# Tuning a minibinder against a bacterial NTPase

The binder covered a patch of an NTPase from a Saprospiraceae bacterium made up of one face of a helix, neighboring strands and a loop between them. Hydrophobic side chains filled the middle of this surface, and charged and polar groups lined its rim.

Target sequence: MSRIIVITGPVQSGKTSILLHIFKDRKDVSGFLCPDVNGLRCFFDLNSKELLEFELPSKGNSLSLISIGKFSFRSDIFAKAKRMISQASDISSSFFIIDEIGKLELRGQGLEPELKIMLHERTSNINTLIVVVRDYLLDDVIKRYSLSDAVVIHIDDKDQILNFC

Starting binder, 83 residues: SKEEEEERKEKVARYVRILKYALKKALKKGKISKETMKKLFKELDKIQKSGSWEELVEFFKKNKEFSKIFGQIGMIIAMLANN

The predicted pose of the binder on its target:
């Protein structure tokens, strides 16, 4: 069964950046990151190295969007992420990264139900699942996904993050 | 193969599109001039036509002063250049 590592910290604490840095030269990683480009949220597929716009303005496009506060996000990117999660048992990888679990997932939306199934089954094809969670949602996420046995690492403890990677 | 070449060109084009969006947003925020944005757009257009990862990496090296505008995409491009 996969080990689960939860990386947590405040908004804009560099959680995506440290993962990009750690895995920049690695080929044994799958999953996705959501990097920020001058306030534009993007989606980065770690296996295919595909970078996609994720956040889009609601005006001037025909794509189906999901609103989170004042921001709009492509529903087809959520669908892609859900497929990556559901198909994780078909890949062999040291790491699978999920950046990040948020309020949508706590409401049964976004990456659900595929995320809950993945974290329950903890497929043997992947050694380590890395899940990114904002600090103020940590307790709710641990409760929802039964992660009391996960290793929880705060972003400020960079040596511990490196040790597990 | 011809399919691999077209796939690489499409991926480079997406990076160029995202960088242009970031530059447009920086212009609206007053962080760069319109003249600067147009100069950078011309460089990015050449990269999109060539489909060259190496030229995209050189663009970032040459334009380090705009790294805050480009955010985390610079690290992603460096990641791709090492593969």
């Amino acid at each position: 069964m996969s080990r689960i590592i939860v990386i947590t910290g405040p908004v804009q604490s560099g959680k995506t950046s440290i993962l990009l840095h750690i895995f920049k030269d690695r080929k044994d990683v799958s999953g996705f990151l959501c990097p920020d480009v001058n306030g534009l949220r993007c989606f980065f597929d770690l296996n295919s190295k595909e970078l996609l716009e994720f956040e889009l303005p609601s005006k001037g496009n025909s794509l189906s969007l999901i609103s989170i506060g004042k921001f709009s996000f492509r529903s087809d990117i959520f669908a892609k992420a859900k497929r990556m999660i559901s198909q994780a048992s078909d890949i062999s990888s040291s790491f699978f990264i999920i950046d990040e679990i948020g309020k949508l997932e706590l409401r049964g939306q976004g990456l659900e139900p595929e995320l809950k199934i993945m974290l329950h089954e903890r497929t043997s094809n992947i050694n380590t699942l890395i899940v990114v969670v904002r600090d103020y949602l940590l307790d709710d996420v641990i409760k929802r996904y039964s992660l009391s046995d996960a290793v929880v690492i705060h972003i400020d403890d960079k040596d511990q993050i490196l040790n597990f990677c | 193969s011809k399919e691999e070449e077209e796939e690489r060109k499409e991926k480079v084009a997406r990076y160029v599109r995202i960088l242009k969006y970031a530059l447009k947003k920086a212009l609206k925020k007053g962080k760069i001039s319109k003249e600067t944005m147009k100069k950078l757009f011309k460089e990015l257009d050449k990269i999109q036509k060539s489909g060259s990862w190496e030229e995209l990496v050189e663009f970032f090296k040459k334009n380090k002063e705009f790294s805050k505008i480009f955010g985390q995409i610079g690290m992603i491009i460096a990641m791709l250049a090492n593969n």

Binder helix 1 lay along the target's strands and loop, while helix 4 reached across to the target helix. All structures and binding effects described here were computed, and none was measured. Each round made one or more substitutions in the parent, the best design up to that point.

## The polar pocket and the binder's loop

Round 1 made Q72R in helix 4. The glutamine had packed against target T16 and P35 and hydrogen-bonded to target S17 and the D36 backbone. Predicted binding was weaker, and the variant could not be placed reliably on the target. A long, positive side chain probably suited this polar pocket poorly.

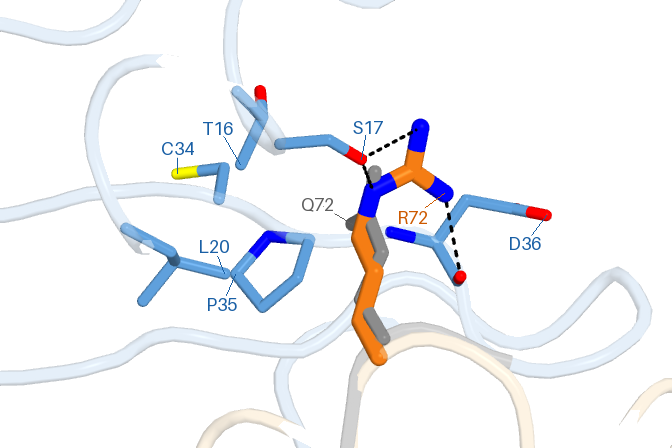
Q72R near target T16, S17, P35 and D36, with the old side chain gray, the new one orange and target residues blue. Throughout, dashed lines are the polar contacts of just the one model drawn; some don't hold up in repeat predictions, and the text doesn't count them.

Round 2 introduced K31E in a binder loop, where the lysine had only grazed target N38. The variant outperformed the parent in silico and took its place. E31 made no lasting contact, although binder K29 gained a hydrogen bond to target N38. Removing a positive charge from this lysine-rich stretch may have helped indirectly.

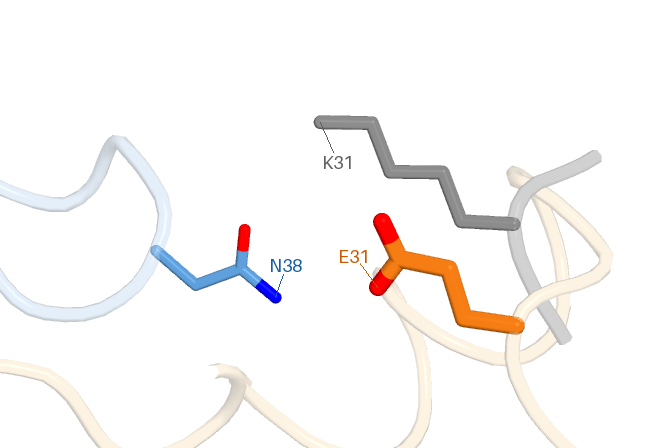
K31E beside target N38.

## The hydrophobic center and its rim

Round 3 combined R14I, I76V and M79D. Binder R14 had formed a salt bridge with target E50 and packed on L52. Binder I76 had rested on target L20, P35 and F44, and M79 on target K24 and F44. Predicted binding was about unchanged, so the parent stayed. I14 lost the salt bridge and V76 lost target P35, while D79 paired with target K24 but sat near the like-charged D25. Gains and losses may have canceled.

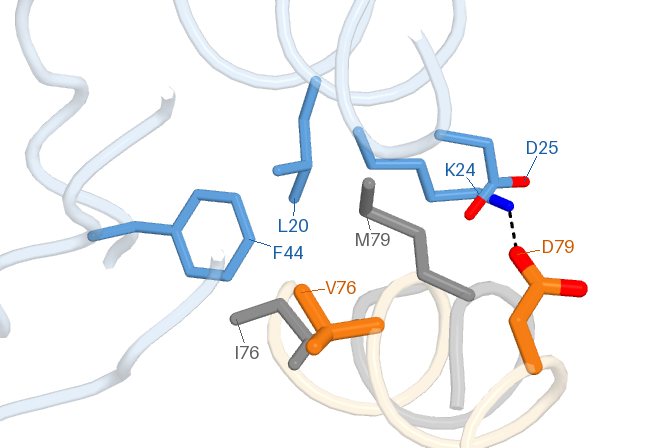
M79D and I76V among target L20, K24, D25 and F44, with the old binder laid onto the new pose.

Round 4 tested M79I alone, replacing the helix 4 methionine that had spanned target K24 and F44. The substitution was expected to reduce affinity. Isoleucine kept only the K24 contact, and binder N82 lost its hydrogen bond to target D25. The shorter, branched side chain apparently could not reach the aromatic ring.

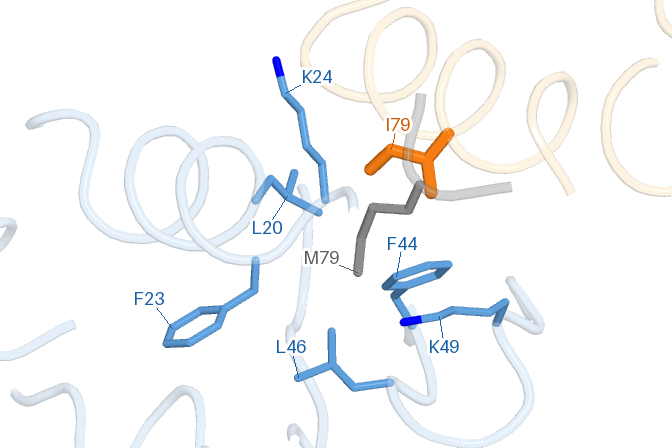
M79I with target L20, K24 and F44.

Round 5 brought together K11I, Y15E and I73V. Binder K11 and Y15 had hydrogen-bonded to the backbone of target S48 and K49, respectively, and both Y15 and I73 had packed on target L51. The variant was far inferior by the score and had no dependable pose. Stripping cover from target L51 while placing a charge beside it was a plausible cause, though no single substitution could be blamed.

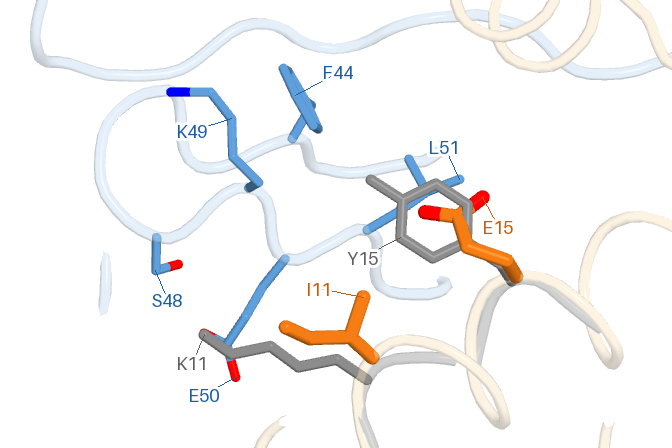
K11I and Y15E near target S48, K49, E50 and L51, with the variant laid onto the parent's pose.

In round 6, I18L altered a helix 1 residue that had touched target V37, C42, L51, L52 and E53. The variant performed about as well as the parent in silico and was not kept. Leucine held on to target C42, L51 and E53, and binder Y21 picked up target P57. The site seemed to accept either hydrophobic shape.

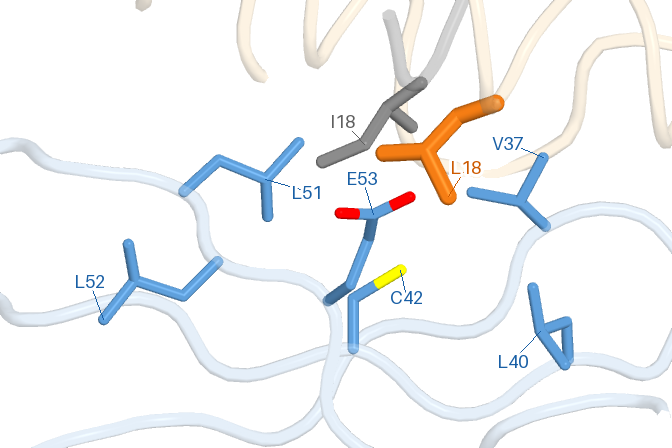
I18L against target V37, C42, L51 and E53.

## The target's loop and helix

Round 7 made K25Y in helix 1, where the lysine had packed against target N38 and hydrogen-bonded to its backbone. The result was expected to be a weaker binder. Tyrosine lay on target L40 instead. Although binder I69 gained contacts with target N38, these apparently did not replace the bond from a long, flexible donor.

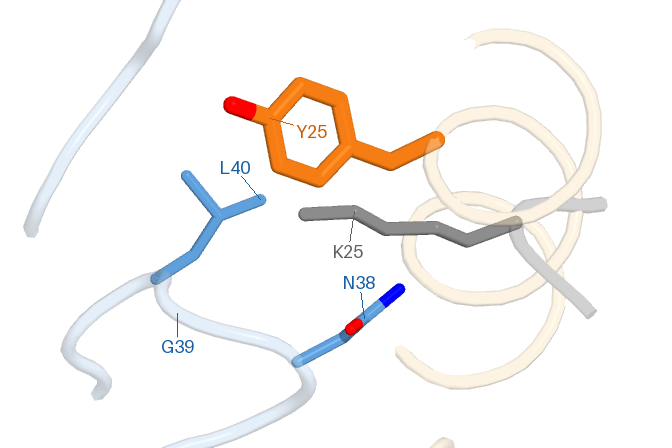
K25Y beside target N38, G39 and L40.

Round 8 tried Q72Y. In this parent, the glutamine had touched target T16, L20 and P35 and hydrogen-bonded to S17 and the D36 backbone. The variant underperformed in silico. The ring packed on target S17, L20, P35 and D36 but made neither hydrogen bond, suggesting that filling the pocket mattered less than satisfying its polar groups.

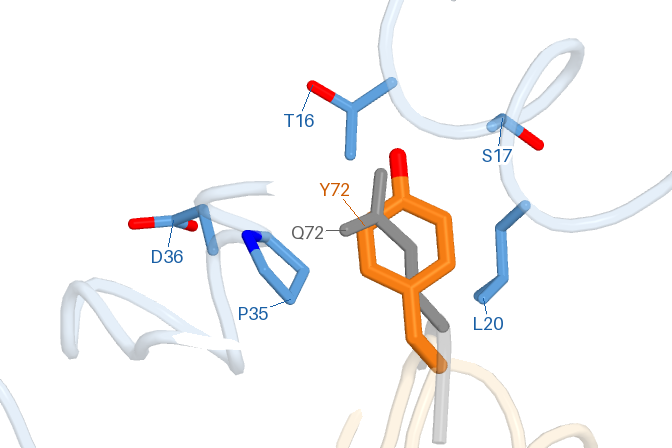
Q72Y among target T16, S17, L20, P35 and D36.

Round 9 made M79D by itself, again removing the methionine that lay on target K24 and F44. Predicted binding was much weaker. The aspartate lost F44 and sat close to target D25, touching K24 without the salt bridge seen in round 3. Uncompensated repulsion and lost packing were the likely costs, and the accompanying substitutions had evidently masked them earlier.

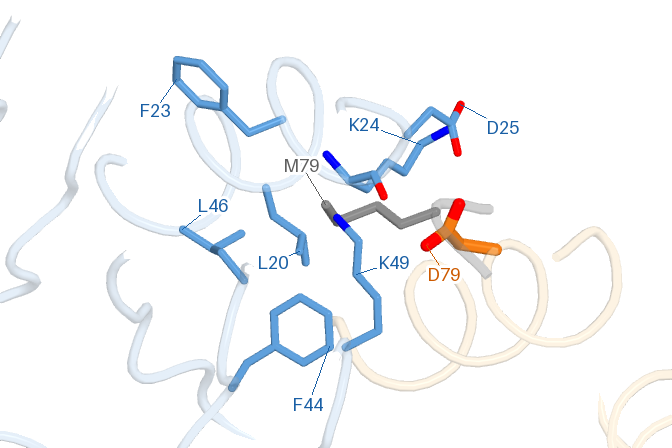
M79D near target K24, D25 and F44.

Round 10 combined I18L, Q72E and M79I. Binder I18 had packed around target C42 and L51, Q72 had bonded to target S17 and D36, and M79 had covered target K24 and F44. Together the substitutions were expected to enhance affinity greatly, and all three entered the new parent.

E72 kept the glutamine's hydrogen bonds and added one to the backbone of target S17, along with a backbone-to-backbone bond to D36. L18 packed as in round 6, and I79 touched target L20 and K24. A carboxylate is well suited to the backbone NH groups near the start of a helix, where target S17 lay. Since I18L alone had been neutral and M79I unfavorable, Q72E was the likeliest source of the gain, but it was never tested alone.

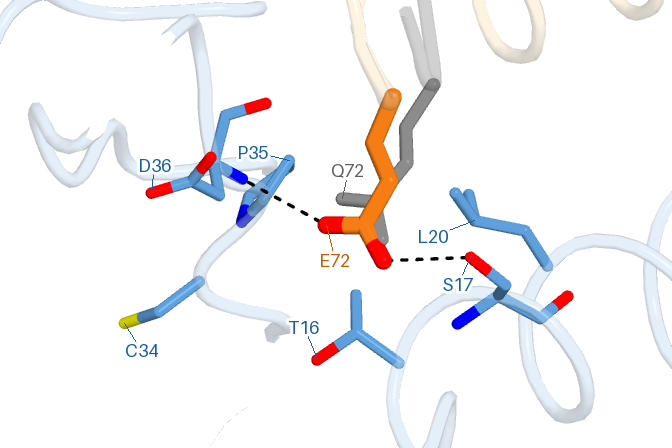
Q72E with target T16, S17, P35 and D36.

## Charged positions around the interface

Round 11 made E31Q at the binder loop position, which had no persistent target contact. Predicted binding hardly moved, and E31 stayed. Glutamine merely brushed target N38. This suggested that round 2 owed more to losing the lysine than to gaining a negative charge.

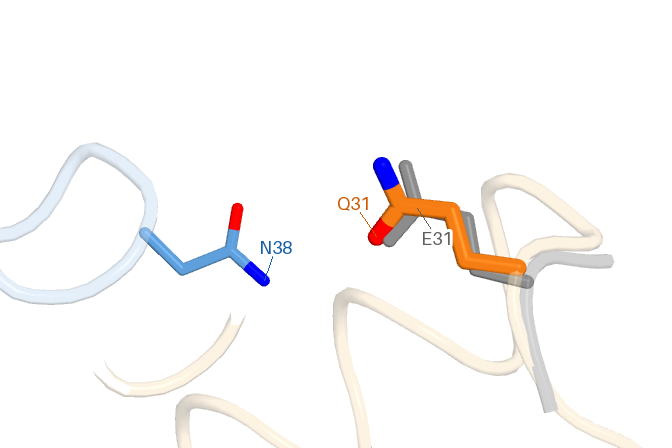
E31Q beside target N38.

In round 12, R17I replaced the helix 1 arginine that had formed a salt bridge with target E53. The variant was expected to be a far weaker binder, and its placement became uncertain. Isoleucine could not pair with the glutamate, so that bridge had probably anchored helix 1 to the strand.

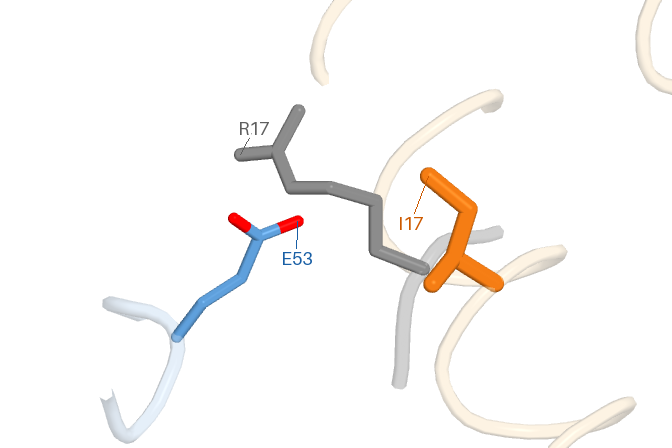
R17I opposite target E53.

Round 13 joined R17K, K25R and E72I. The original residues had bonded to target E53, to N38, and to S17 and D36, respectively. This combination underperformed badly in silico, with no trustworthy pose. Isoleucine could not reproduce the side-chain hydrogen bonds of binder E72, a likely cost, while the effect of lysine at binder position 17 remained unresolved.

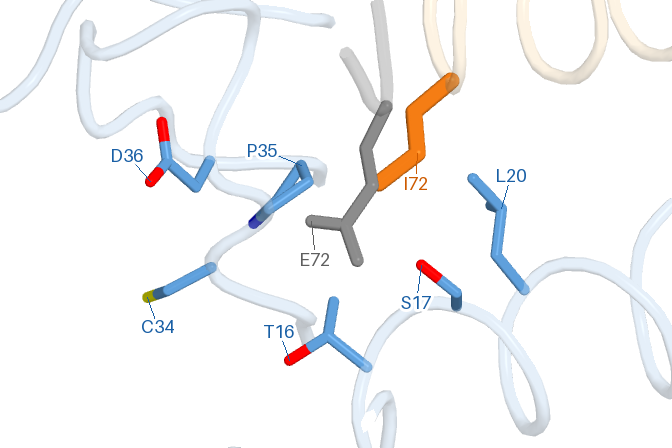
E72I among target T16, S17, P35 and D36.

Round 14 introduced A78D in helix 4, at an alanine with no steady contact to the target. The variant was superior by the score and became the parent. The aspartate made no steady contact either, so the contacts did not explain the gain.

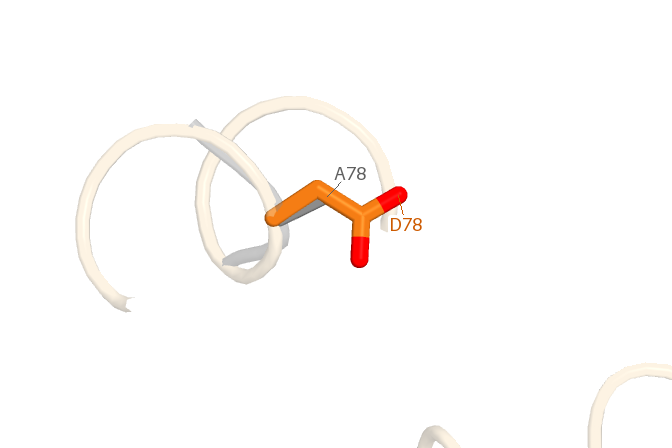
A78D, with no target residue close enough to be drawn.

## Packing against the target's strands and loop

Round 15 combined K64S, I73L and L80V. Binder K64, in a loop, had made no regular contact, I73 had packed on target V37 and L51, and L80 on target K49. Predicted binding was weaker. S64 remained out of contact, L73 kept only target V37, and V80 just skimmed target F44 and K49. Binder R14 also lost its salt bridge with target E50. Looser packing along the strands may have been responsible.

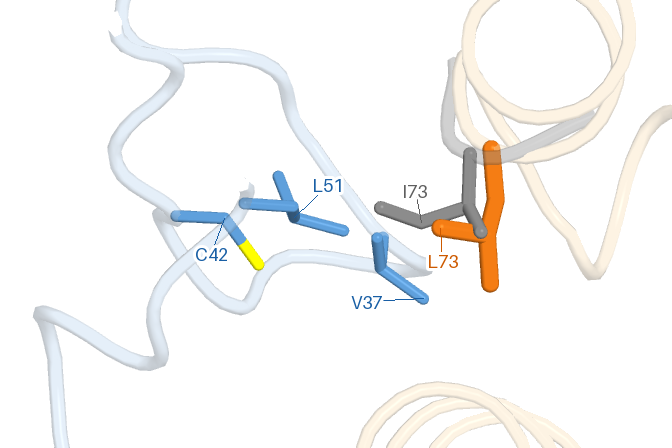
I73L near target V37, C42 and L51.

Round 16 tested K25R alone, at the lysine that touched target N38 and bonded to its backbone. The substitution was expected to leave affinity about the same and was not carried forward. Arginine preserved both interactions, consistent with a preference for a long, positive donor. It was therefore an unlikely cause of the decline in round 13.

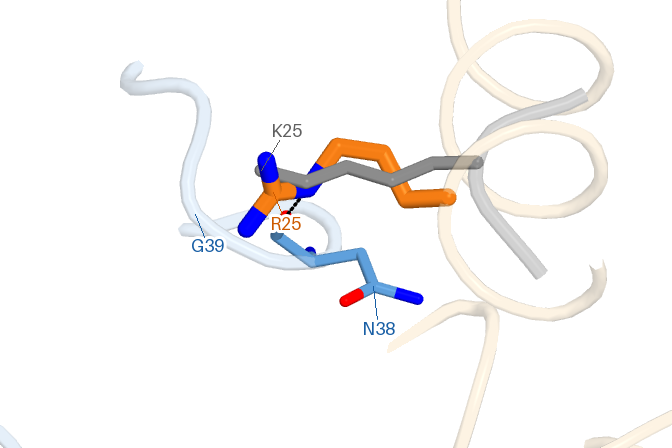
K25R beside target N38 and G39.

Round 17 made E31Q, F70Y and I76V. Binder E31 had lacked a stable contact, F70 had lightly touched target D36 and V37, and I76 had packed on target L20, P35 and F44. The variant was inferior by the score. The new residues kept essentially the same contacts, but binder K25 lost its bond to target N38, and binder E72 lay near the like-charged target D36. A small shift in pose may have been the cause.

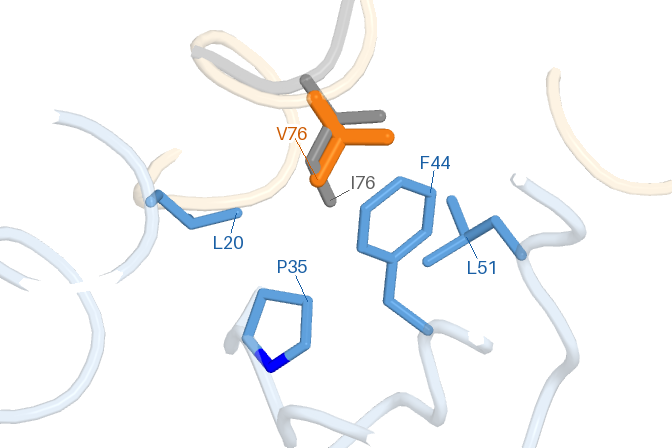
I76V against target L20, P35 and F44.

Round 18 combined R17P, F70K and E72M. Binder R17 had paired with target E53, F70 had grazed target D36 and V37, and E72 had hydrogen-bonded to target S17 and D36. The set was expected to reduce affinity sharply, and no reliable complex emerged. Both polar anchors were removed at once, and proline probably also disturbed helix 1.

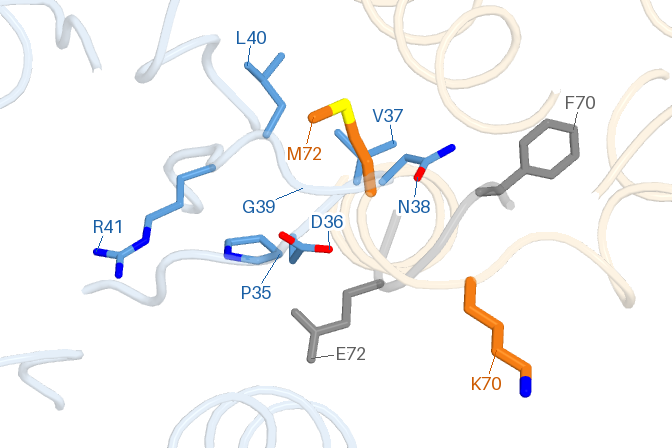
E72M and F70K near target P35, D36, V37 and N38, with the variant laid onto the parent's pose.

## What the target's surface favored

The best design came from round 14 and carried I18L, K31E, Q72E, A78D and M79I. Its interface was modelled with confidence, and its predicted binding was far stronger than that of the starting binder.

Final sequence: SKEEEEERKEKVARYVRLLKYALKKALKKGEISKETMKKLFKELDKIQKSGSWEELVEFFKKNKEFSKIFGEIGMIIDILANN

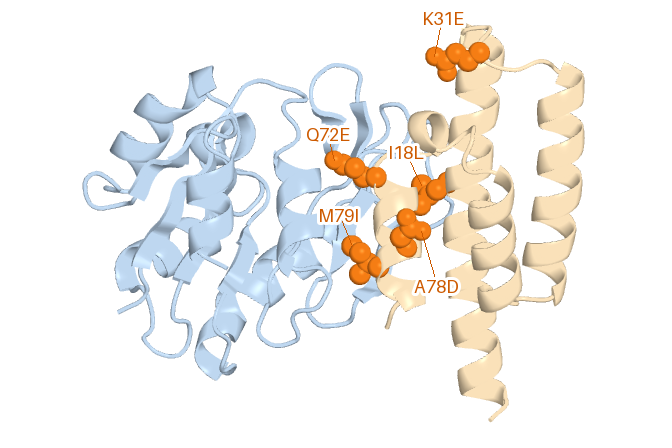
The final complex, with the target pale blue, the binder pale orange and side chains that differ from the start as orange spheres.

The predictions favored two polar anchors on the binder: arginine at 17, paired with target E53, and glutamate at 72, hydrogen-bonded to target S17 and D36. Lysine or arginine at binder position 25 served the backbone of target N38.

Between the anchors, the favored binder side chains were hydrophobic. Leucine or isoleucine at 18, Y15 and I73 covered target L51 and its neighbors, while M75 and I76 covered target L20, with I76 also reaching F44. Binder position 79 suited methionine, or isoleucine in the company of L18 and E72. Outside the direct contacts, glutamate or glutamine at 31 and aspartate at 78 were preferred, for reasons that stayed uncertain.

The predictions argued against removing either anchor, placing arginine or tyrosine at binder position 72, or using tyrosine at 25. They also disfavored a lone change to aspartate at 79, next to target D25, and combinations that thinned the packing over target L51.